The nanobody in this example covered a patch of a SpoIIAA-like protein from Sphingomonadaceae, formed by two helical stretches and the loops that follow them. Nonpolar side chains lay among charged ones across this surface.

Target sequence: MYTARFHHDHQLLDIAWHRLFTPAEVAAYTHDITARFLAEKFRPGYRLLIDMAGCGGPQPQETLAAFRDNMRLFPKASRIAIVATGAVQRRQVTRVMTQPYLRLFDHAAAARAWLTGAAD

Starting nanobody sequence: QLQLVESGGGLVQAGGSLRLSCTASGSTIVMGWFRQGPGKEREFVASIHVSTGRTYYVDSVKGRFTISRDNAKNTLYLQMNSLKSEDTAVYYCAALSEGGPFAEYHWGKGTRVTVSS

The two are predicted to dock like this:
Amino acid sequence: MYTARFHHDHQLLDIAWHRLFTPAEVAAYTHDITARFLAEKFRPGYRLLIDMAGCGGPQPQETLAAFRDNMRLFPKASRIAIVATGAVQRRQVTRVMTQPYLRLFDHAAAARAWLTGAAD
Amino acid sequence: QLQLVESGGGLVQAGGSLRLSCTASGSTIVMGWFRQGPGKEREFVASIHVSTGRTYYVDSVKGRFTISRDNAKNTLYLQMNSLKSEDTAVYYCAALSEGGPFAEYHWGKGTRVTVSS
């Protein structure tokens, strides 16, 4: 369903989604990740990567809205990078996720460079 | 502001058992225990997700420690069995809170556990 890695050197939470999610699976994902925040001692101001390129298609709008709403259950990230391919998926993400510290990328290498590099 | 109050620490012989408690003053998403031994960094011990009951343990305590929660009392427990001298530490209750725009970390003041050989 997904993989998640907590990298302490850059305070980077690296998440890749491997298929389409249902709203119930978004809730389960959120519970798993929040439990790991405590275990990993990840502080507010961490950097978040969500790579959607491996999902096999765009997530449904209701699923993206659930991801957005569940983000309040995480500590606040200082930068969020979304890797999304295709114009439809990118437009959907832009419409649903409006945080000023969020950027879209075509591929993970550019996203990681922005998350771990200099500001802006 | 969320407050976490620990109790139940003490002196125990190796092989013995002890139960720690932590009462939270408000809503939490996940609660857990950390410990800091002499000359060591604070390390994760165990956590429990409040709404699902899902648990995590550090490998060194698996099979010996059990984390649990009483929802009616808003109280977290750590049952520690088969205690070893290396379990000697100050044990801290920790939580991620709900109620603001984002989850926040909270820590208790700690309760001391000493395991004698």

Every structure and binding outcome described here was computed rather than measured. Residues are numbered sequentially along each chain, without an antibody numbering scheme. Each candidate carried swaps in the parent sequence, meaning the best binder so far, which stayed unchanged unless a replacement is stated.

## Candidate 1: Tyr56 and Phe102

The swaps were Tyr56 to Pro and Phe102 to Leu. The tyrosine had rested on target Ala35 and Arg36, and the phenylalanine on target Lys76. Predicted binding after these swaps was far weaker, and no reliable complex emerged. Losing either ring, or straining the backbone with proline, could have been responsible.

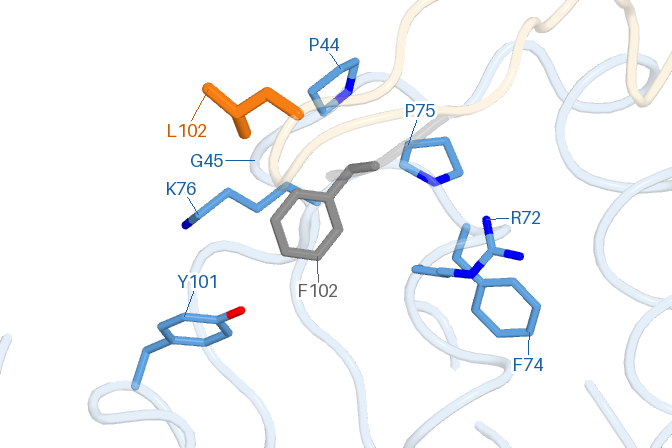
Phe102 to Leu is overlaid on the parent pose near target Lys76, with the old side chain gray, the new one orange and target residues blue. These views use one predicted model apiece and draw its polar contacts as dashes; only those that persist from model to model count as bonds in the text.

## Candidate 2: Tyr105

Tyr105 to Glu replaced a ring that touched target Leu38, Phe42, Arg43, Pro44 and Pro75 and hydrogen-bonded to the Phe42 backbone. Once the swap was made, the modelled interaction was strengthened, and this became the parent sequence. Glutamate only grazed target Arg43 and Pro44, but binder Leu96 now reached target Leu38. Removing the bulky ring may have let its neighbours settle.

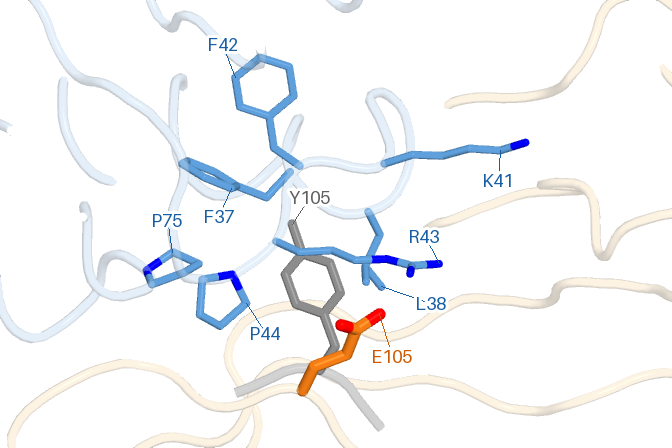
Tyr105 to Glu is shown with target Leu38, Arg43 and Pro44.

## Candidate 3: Ser47 and His49

Ser47 to Trp accompanied His49 to Asn. Serine had brushed target Ala35, Leu38 and Ala39, while histidine lay against target His31 and Ala35 and hydrogen-bonded to Thr34. When both were applied, predicted binding fell sharply. No dependable pose remained, perhaps through crowding by tryptophan or loss of the histidine contacts.

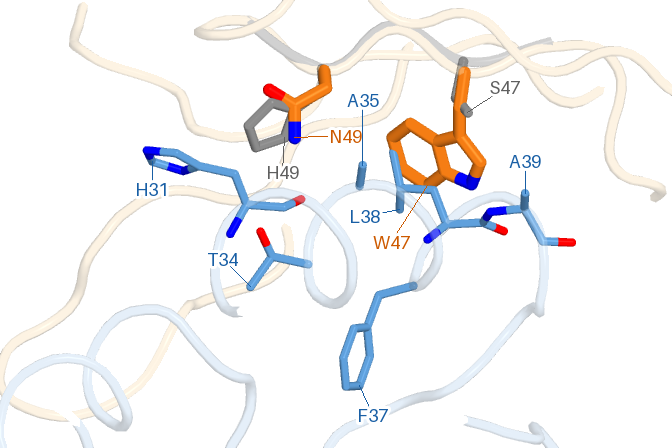
Ser47 to Trp and His49 to Asn are overlaid on the parent pose near target Thr34 and Leu38.

## Candidate 4: Gly100 and Ala103

Gly100 to Ile came with Ala103 to Gly. Both original residues made backbone hydrogen bonds to target Arg72, and alanine also bonded to target Phe74 and touched Pro75. Relative to the parent sequence, this candidate was expected to bind far worse. It lacked a convincing pose, possibly because either swap disturbed the loop shape behind those bonds.

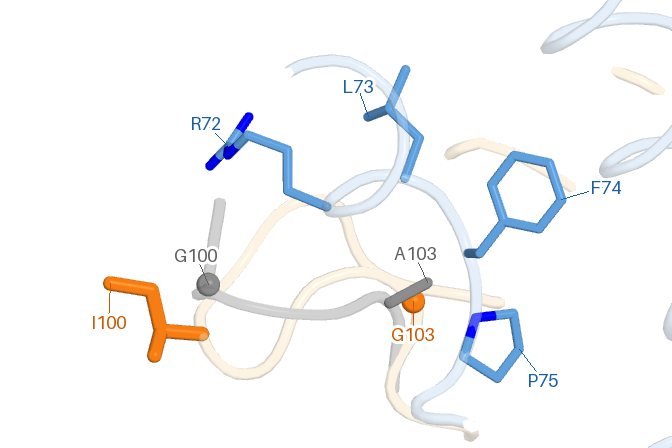
Gly100 to Ile and Ala103 to Gly are overlaid on the parent pose near target Arg72 and Phe74.

## Candidate 5: Ile29 and Phe102

Ile29 to Val and Phe102 to Tyr altered residues touching target Leu73 and Lys76, respectively. Computed binding afterwards was stronger, and both swaps entered the parent sequence. Those contacts persisted, binder Ser47 replaced Leu96 against target Leu38, and binder Glu105 settled on target Pro44. A subtle repacking may have helped, although neither swap could be credited alone.

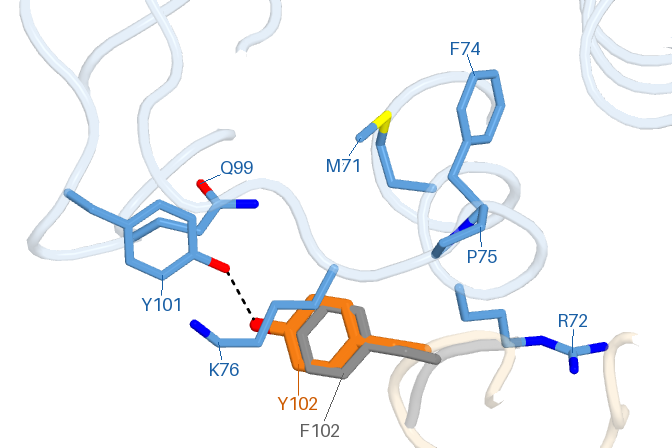
Phe102 to Tyr is shown with target Pro75 and Lys76.

## Candidate 6: Glu98 and Tyr102

Glu98 to Arg and Tyr102 to Trp changed residues lying on target Leu73 and Lys76, respectively. Once they were made, the predicted interaction was severely undermined, leaving no reliable pose. Arginine may have repelled nearby target Arg72, or tryptophan may have been too large.

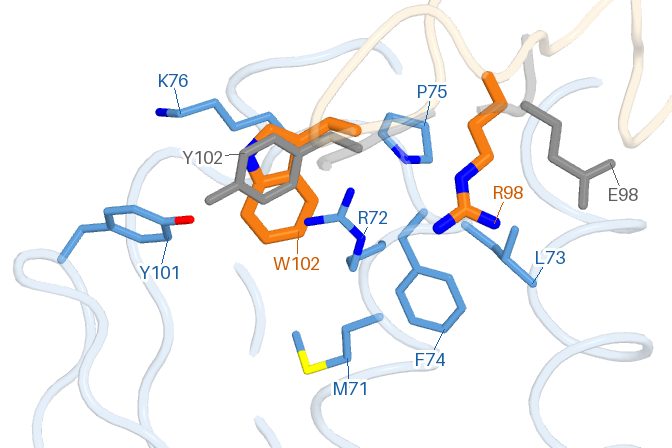
Glu98 to Arg and Tyr102 to Trp are shown with target Arg72, Leu73 and Lys76.

## Candidate 7: His49

His49 to Phe exchanged the ring that met target His31, Thr34 and Ala35. When it was applied, expected binding dropped steeply, and the binder could not be placed with confidence. The larger, nonpolar ring probably fitted poorly beside the threonine hydroxyl.

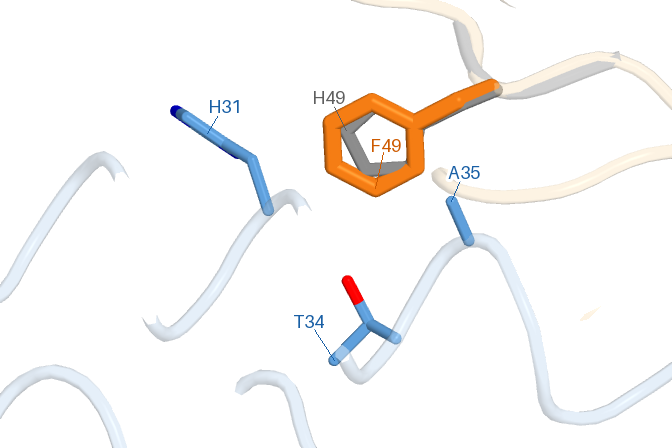
His49 to Phe is overlaid on the parent pose near target His31, Thr34 and Ala35.

## Candidate 8: Gly32 and Gly99

Gly32 to Leu and Gly99 to Pro replaced residues in marginal contact with target Leu38 and Arg72, respectively. Relative to the parent sequence, the pair was predicted to bind far worse. No credible complex formed, suggesting that leucine lacked room or proline distorted the loop.

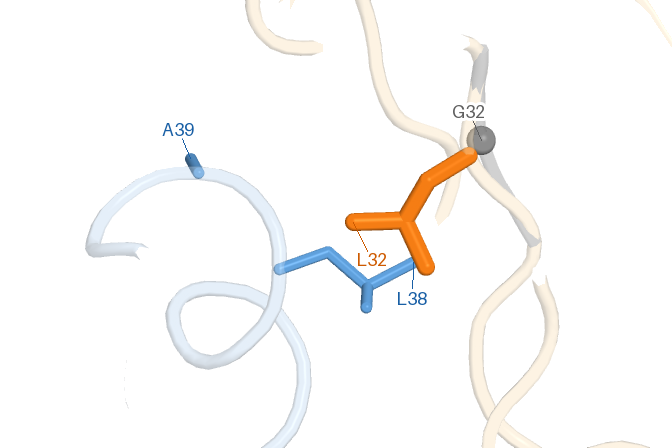
Gly32 to Leu is overlaid on the parent pose near target Leu38 and Ala39.

## Candidate 9: Pro101

Pro101 to Gly removed a ring that only skimmed target Met71 and Arg72. Modelled binding after the swap was far weaker. Glycine skimmed the same residues, while binder Leu96 shifted from target Phe37 to Leu38, binder Glu105 left target Pro44, and binder Glu98 gained a salt bridge to target Arg72. These mixed changes did not explain the drop, which may have reflected a floppier loop.

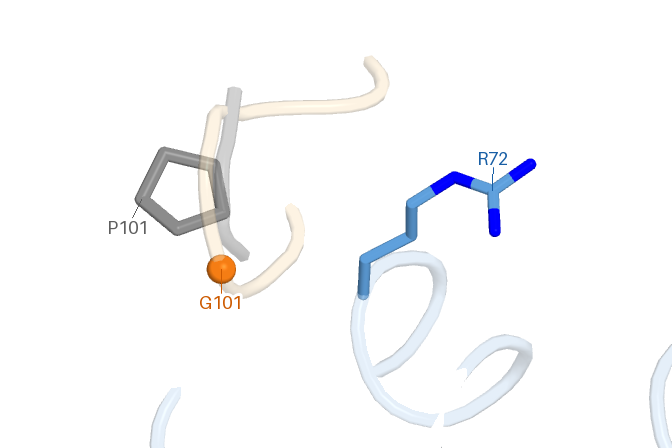
Pro101 to Gly is shown with target Arg72.

## Candidate 10: Tyr56

Tyr56 to Ser shortened a side chain spanning target Ala35, Arg36 and Ala39. Once it was made, the computed interaction was greatly weakened, with no trustworthy pose. Serine kept a hydroxyl but presumably could not cover the helix as the ring had.

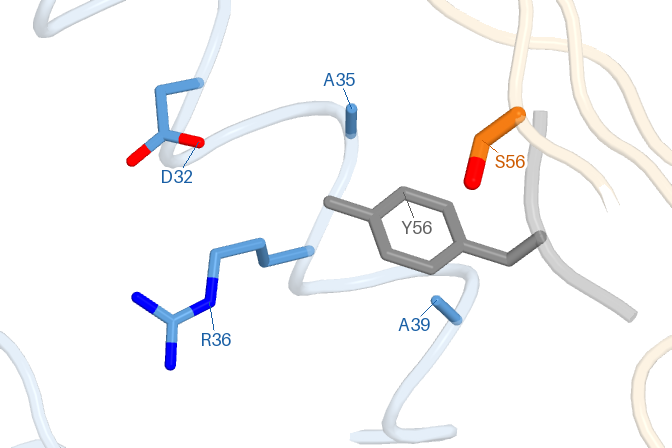
Tyr56 to Ser is shown with target Ala35, Arg36 and Ala39.

## Candidate 11: Glu105

Glu105 to Leu replaced a residue that by now formed a salt bridge with target Arg43 and touched Pro44. When it was applied, predicted binding went up, giving a new parent sequence. Leucine kept the Pro44 contact, and binder Val29 and Trp107 gained target Thr34 and Arg43, respectively. Binder Ser47 and Ala103 lost packing against target Leu38 and Phe74. A medium-sized nonpolar group apparently suited this site better than a charge.

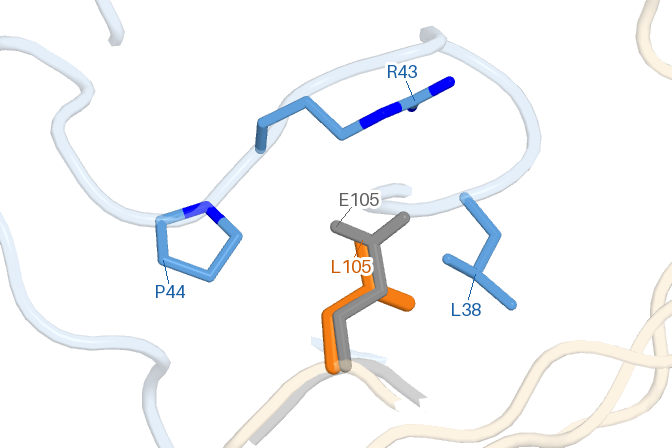
Glu105 to Leu is shown with target Arg43 and Pro44.

## Candidate 12: His49 and Pro101

His49 to Ser was paired with Pro101 to Trp. Histidine had engaged target His31, Thr34 and Ala35, while proline grazed target Met71 and Arg72. Relative to the parent sequence, the candidate was expected to bind worse. Serine kept only Ala35, and tryptophan remained peripheral. Among other shifts, binder Ser51 hydrogen-bonded to target His31 as binder Thr52 left it. The lost histidine contacts were a plausible cause, though the swaps were not separated.

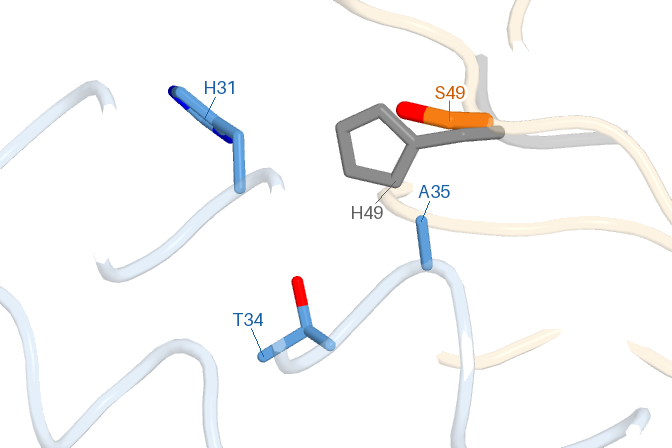
His49 to Ser is shown with target His31, Thr34 and Ala35.

## Candidate 13: Val30

Val30 to Phe enlarged a residue resting against target Leu38. Predicted binding after the swap was far weaker, and the pose became uncertain. The ring probably overfilled the space beside that leucine.

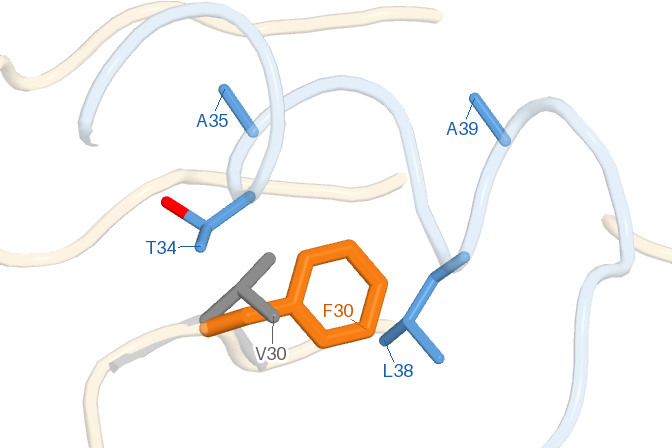
Val30 to Phe is overlaid on the parent pose near target Leu38.

## Candidate 14: Tyr56

Tyr56 to Trp changed the ring covering target Ala35, Arg36 and Ala39. Once it was made, the modelled interaction was undermined. Tryptophan kept those contacts, and binder Ser47 regained target Leu38, so the contacts did not explain the decline. The larger ring may have fitted less snugly.

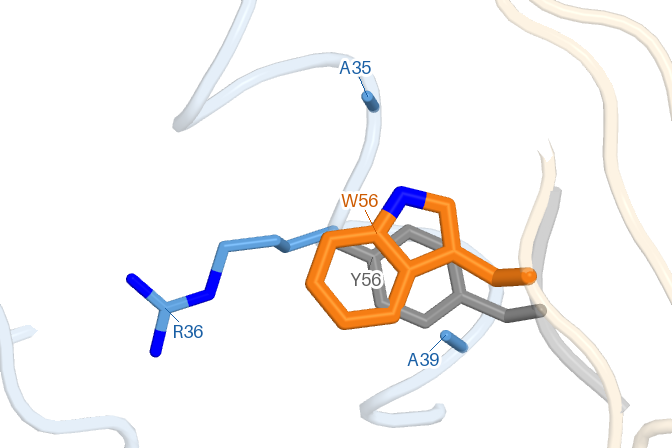
Tyr56 to Trp is shown with target Ala35, Arg36 and Ala39.

## Candidate 15: Tyr102 and Ala103

Tyr102 to Met accompanied Ala103 to His. Tyrosine had lain along target Lys76, while alanine touched target Pro75 and bonded to the backbone of Arg72 and Phe74. When both were applied, computed binding fell steeply, without a reliable pose. Histidine may have pushed the backbones apart, or the missing aromatic ring may have mattered.

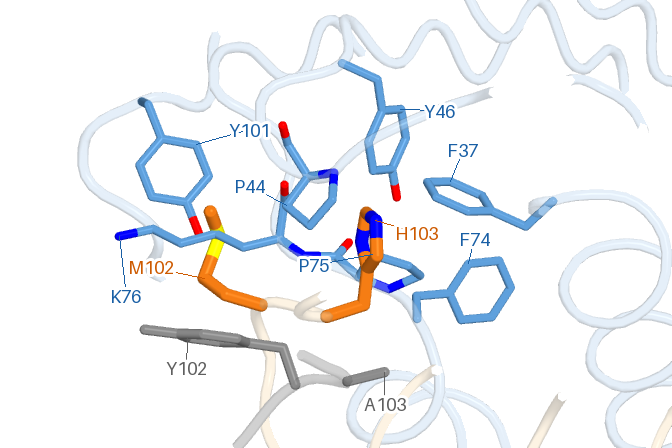
Tyr102 to Met and Ala103 to His are overlaid on the parent pose near target Phe74, Pro75 and Lys76.

## Candidate 16: Val30 and Tyr102

Val30 to Ala and Tyr102 to Arg altered the partners of target Leu38 and Lys76, respectively. Relative to the parent sequence, this candidate was predicted to bind far worse and had no convincing placement. Alanine may have left a gap, or arginine may have repelled the lysine.

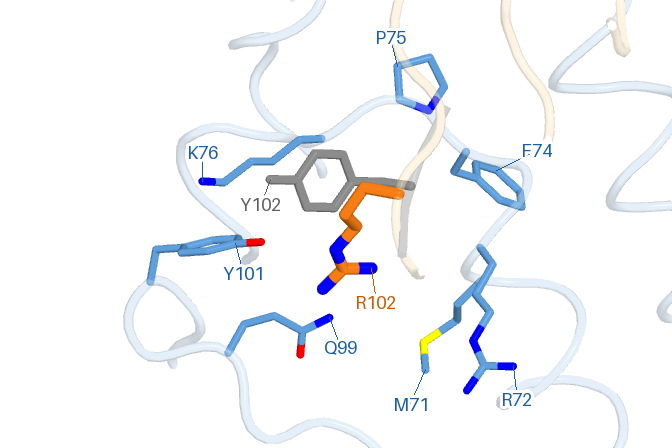
Tyr102 to Arg is overlaid on the parent pose near target Lys76.

## Candidate 17: Ala94

Ala94 to Leu enlarged a residue that scarcely reached target Leu38. Expected binding afterwards was far weaker, with no dependable complex. The extra bulk probably crowded the interface or the nanobody's own side chains.

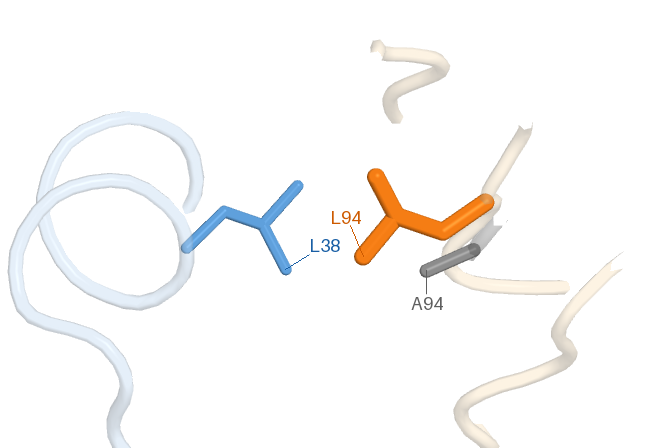
Ala94 to Leu is shown with target Leu38.

## Candidate 18: Tyr56

Tyr56 to Ala removed the ring over target Ala35, Arg36 and Ala39. Once it was made, the predicted interaction was severely undermined. Alanine held no consistent contact, and binder Trp107 lost target Arg43. Contacts gained elsewhere with target Leu73, Phe74 and Tyr101 apparently could not compensate for the uncovered helix.

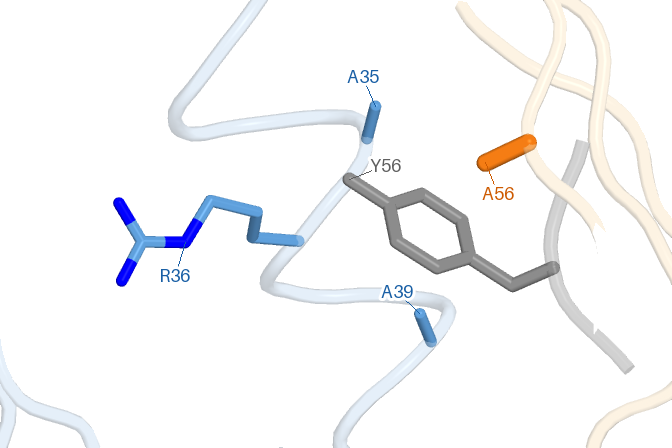
Tyr56 to Ala is shown with target Ala35, Arg36 and Ala39.

## Candidate 19: His49

His49 to Asn, this time alone, replaced the ring that touched target His31 and Ala35 and hydrogen-bonded to Thr34. When it was applied, modelled binding dropped sharply, and no credible pose remained. Asparagine can also form hydrogen bonds, so histidine's shape and reach probably mattered.

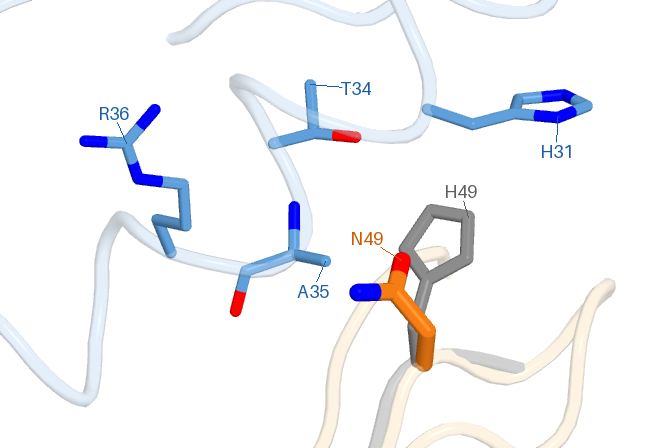
His49 to Asn is overlaid on the parent pose near target His31, Thr34 and Ala35.

## What the predictions favored

Candidate 11 was best overall and was predicted to bind far better than the start. It differed by Ile29 to Val, Phe102 to Tyr and Tyr105 to Leu.

Final nanobody sequence: QLQLVESGGGLVQAGGSLRLSCTASGSTVVMGWFRQGPGKEREFVASIHVSTGRTYYVDSVKGRFTISRDNAKNTLYLQMNSLKSEDTAVYYCAALSEGGPYAELHWGKGTRVTVSS

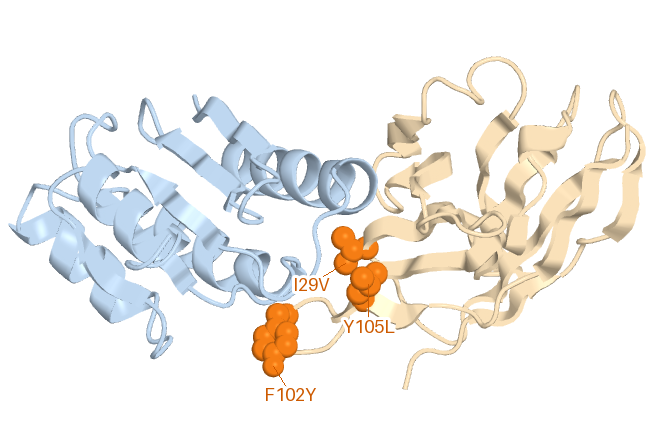
The final complex is shown with the target pale blue, the binder pale orange and side chains differing from the start as orange spheres.

Along the target helix from His31 to Ala39, the predictions favored histidine at binder position 49 and tyrosine at 56 over every alternative tried. Binder Arg54 paired with target Asp32 but was never varied. Target Leu38 lay against binder Val30, Phe34 and Phe44, and small residues were preferred at binder positions 30 and 94.

Along target Arg72 to Lys76, the favored binder loop kept Pro101 and the backbone hydrogen bonds of Ala103, with Tyr102 against the lysine, although positions 102 and 103 were tested only in paired swaps. Beside target Pro44, binder position 105 did best with leucine, followed by glutamate and then tyrosine, even though tyrosine touched more of the target.

The predictions argued against crowding target Leu38, removing the rings at binder positions 49 and 56, or placing glycine at 101. Less certainly, they also disfavored positive charge facing target Arg72 and Lys76.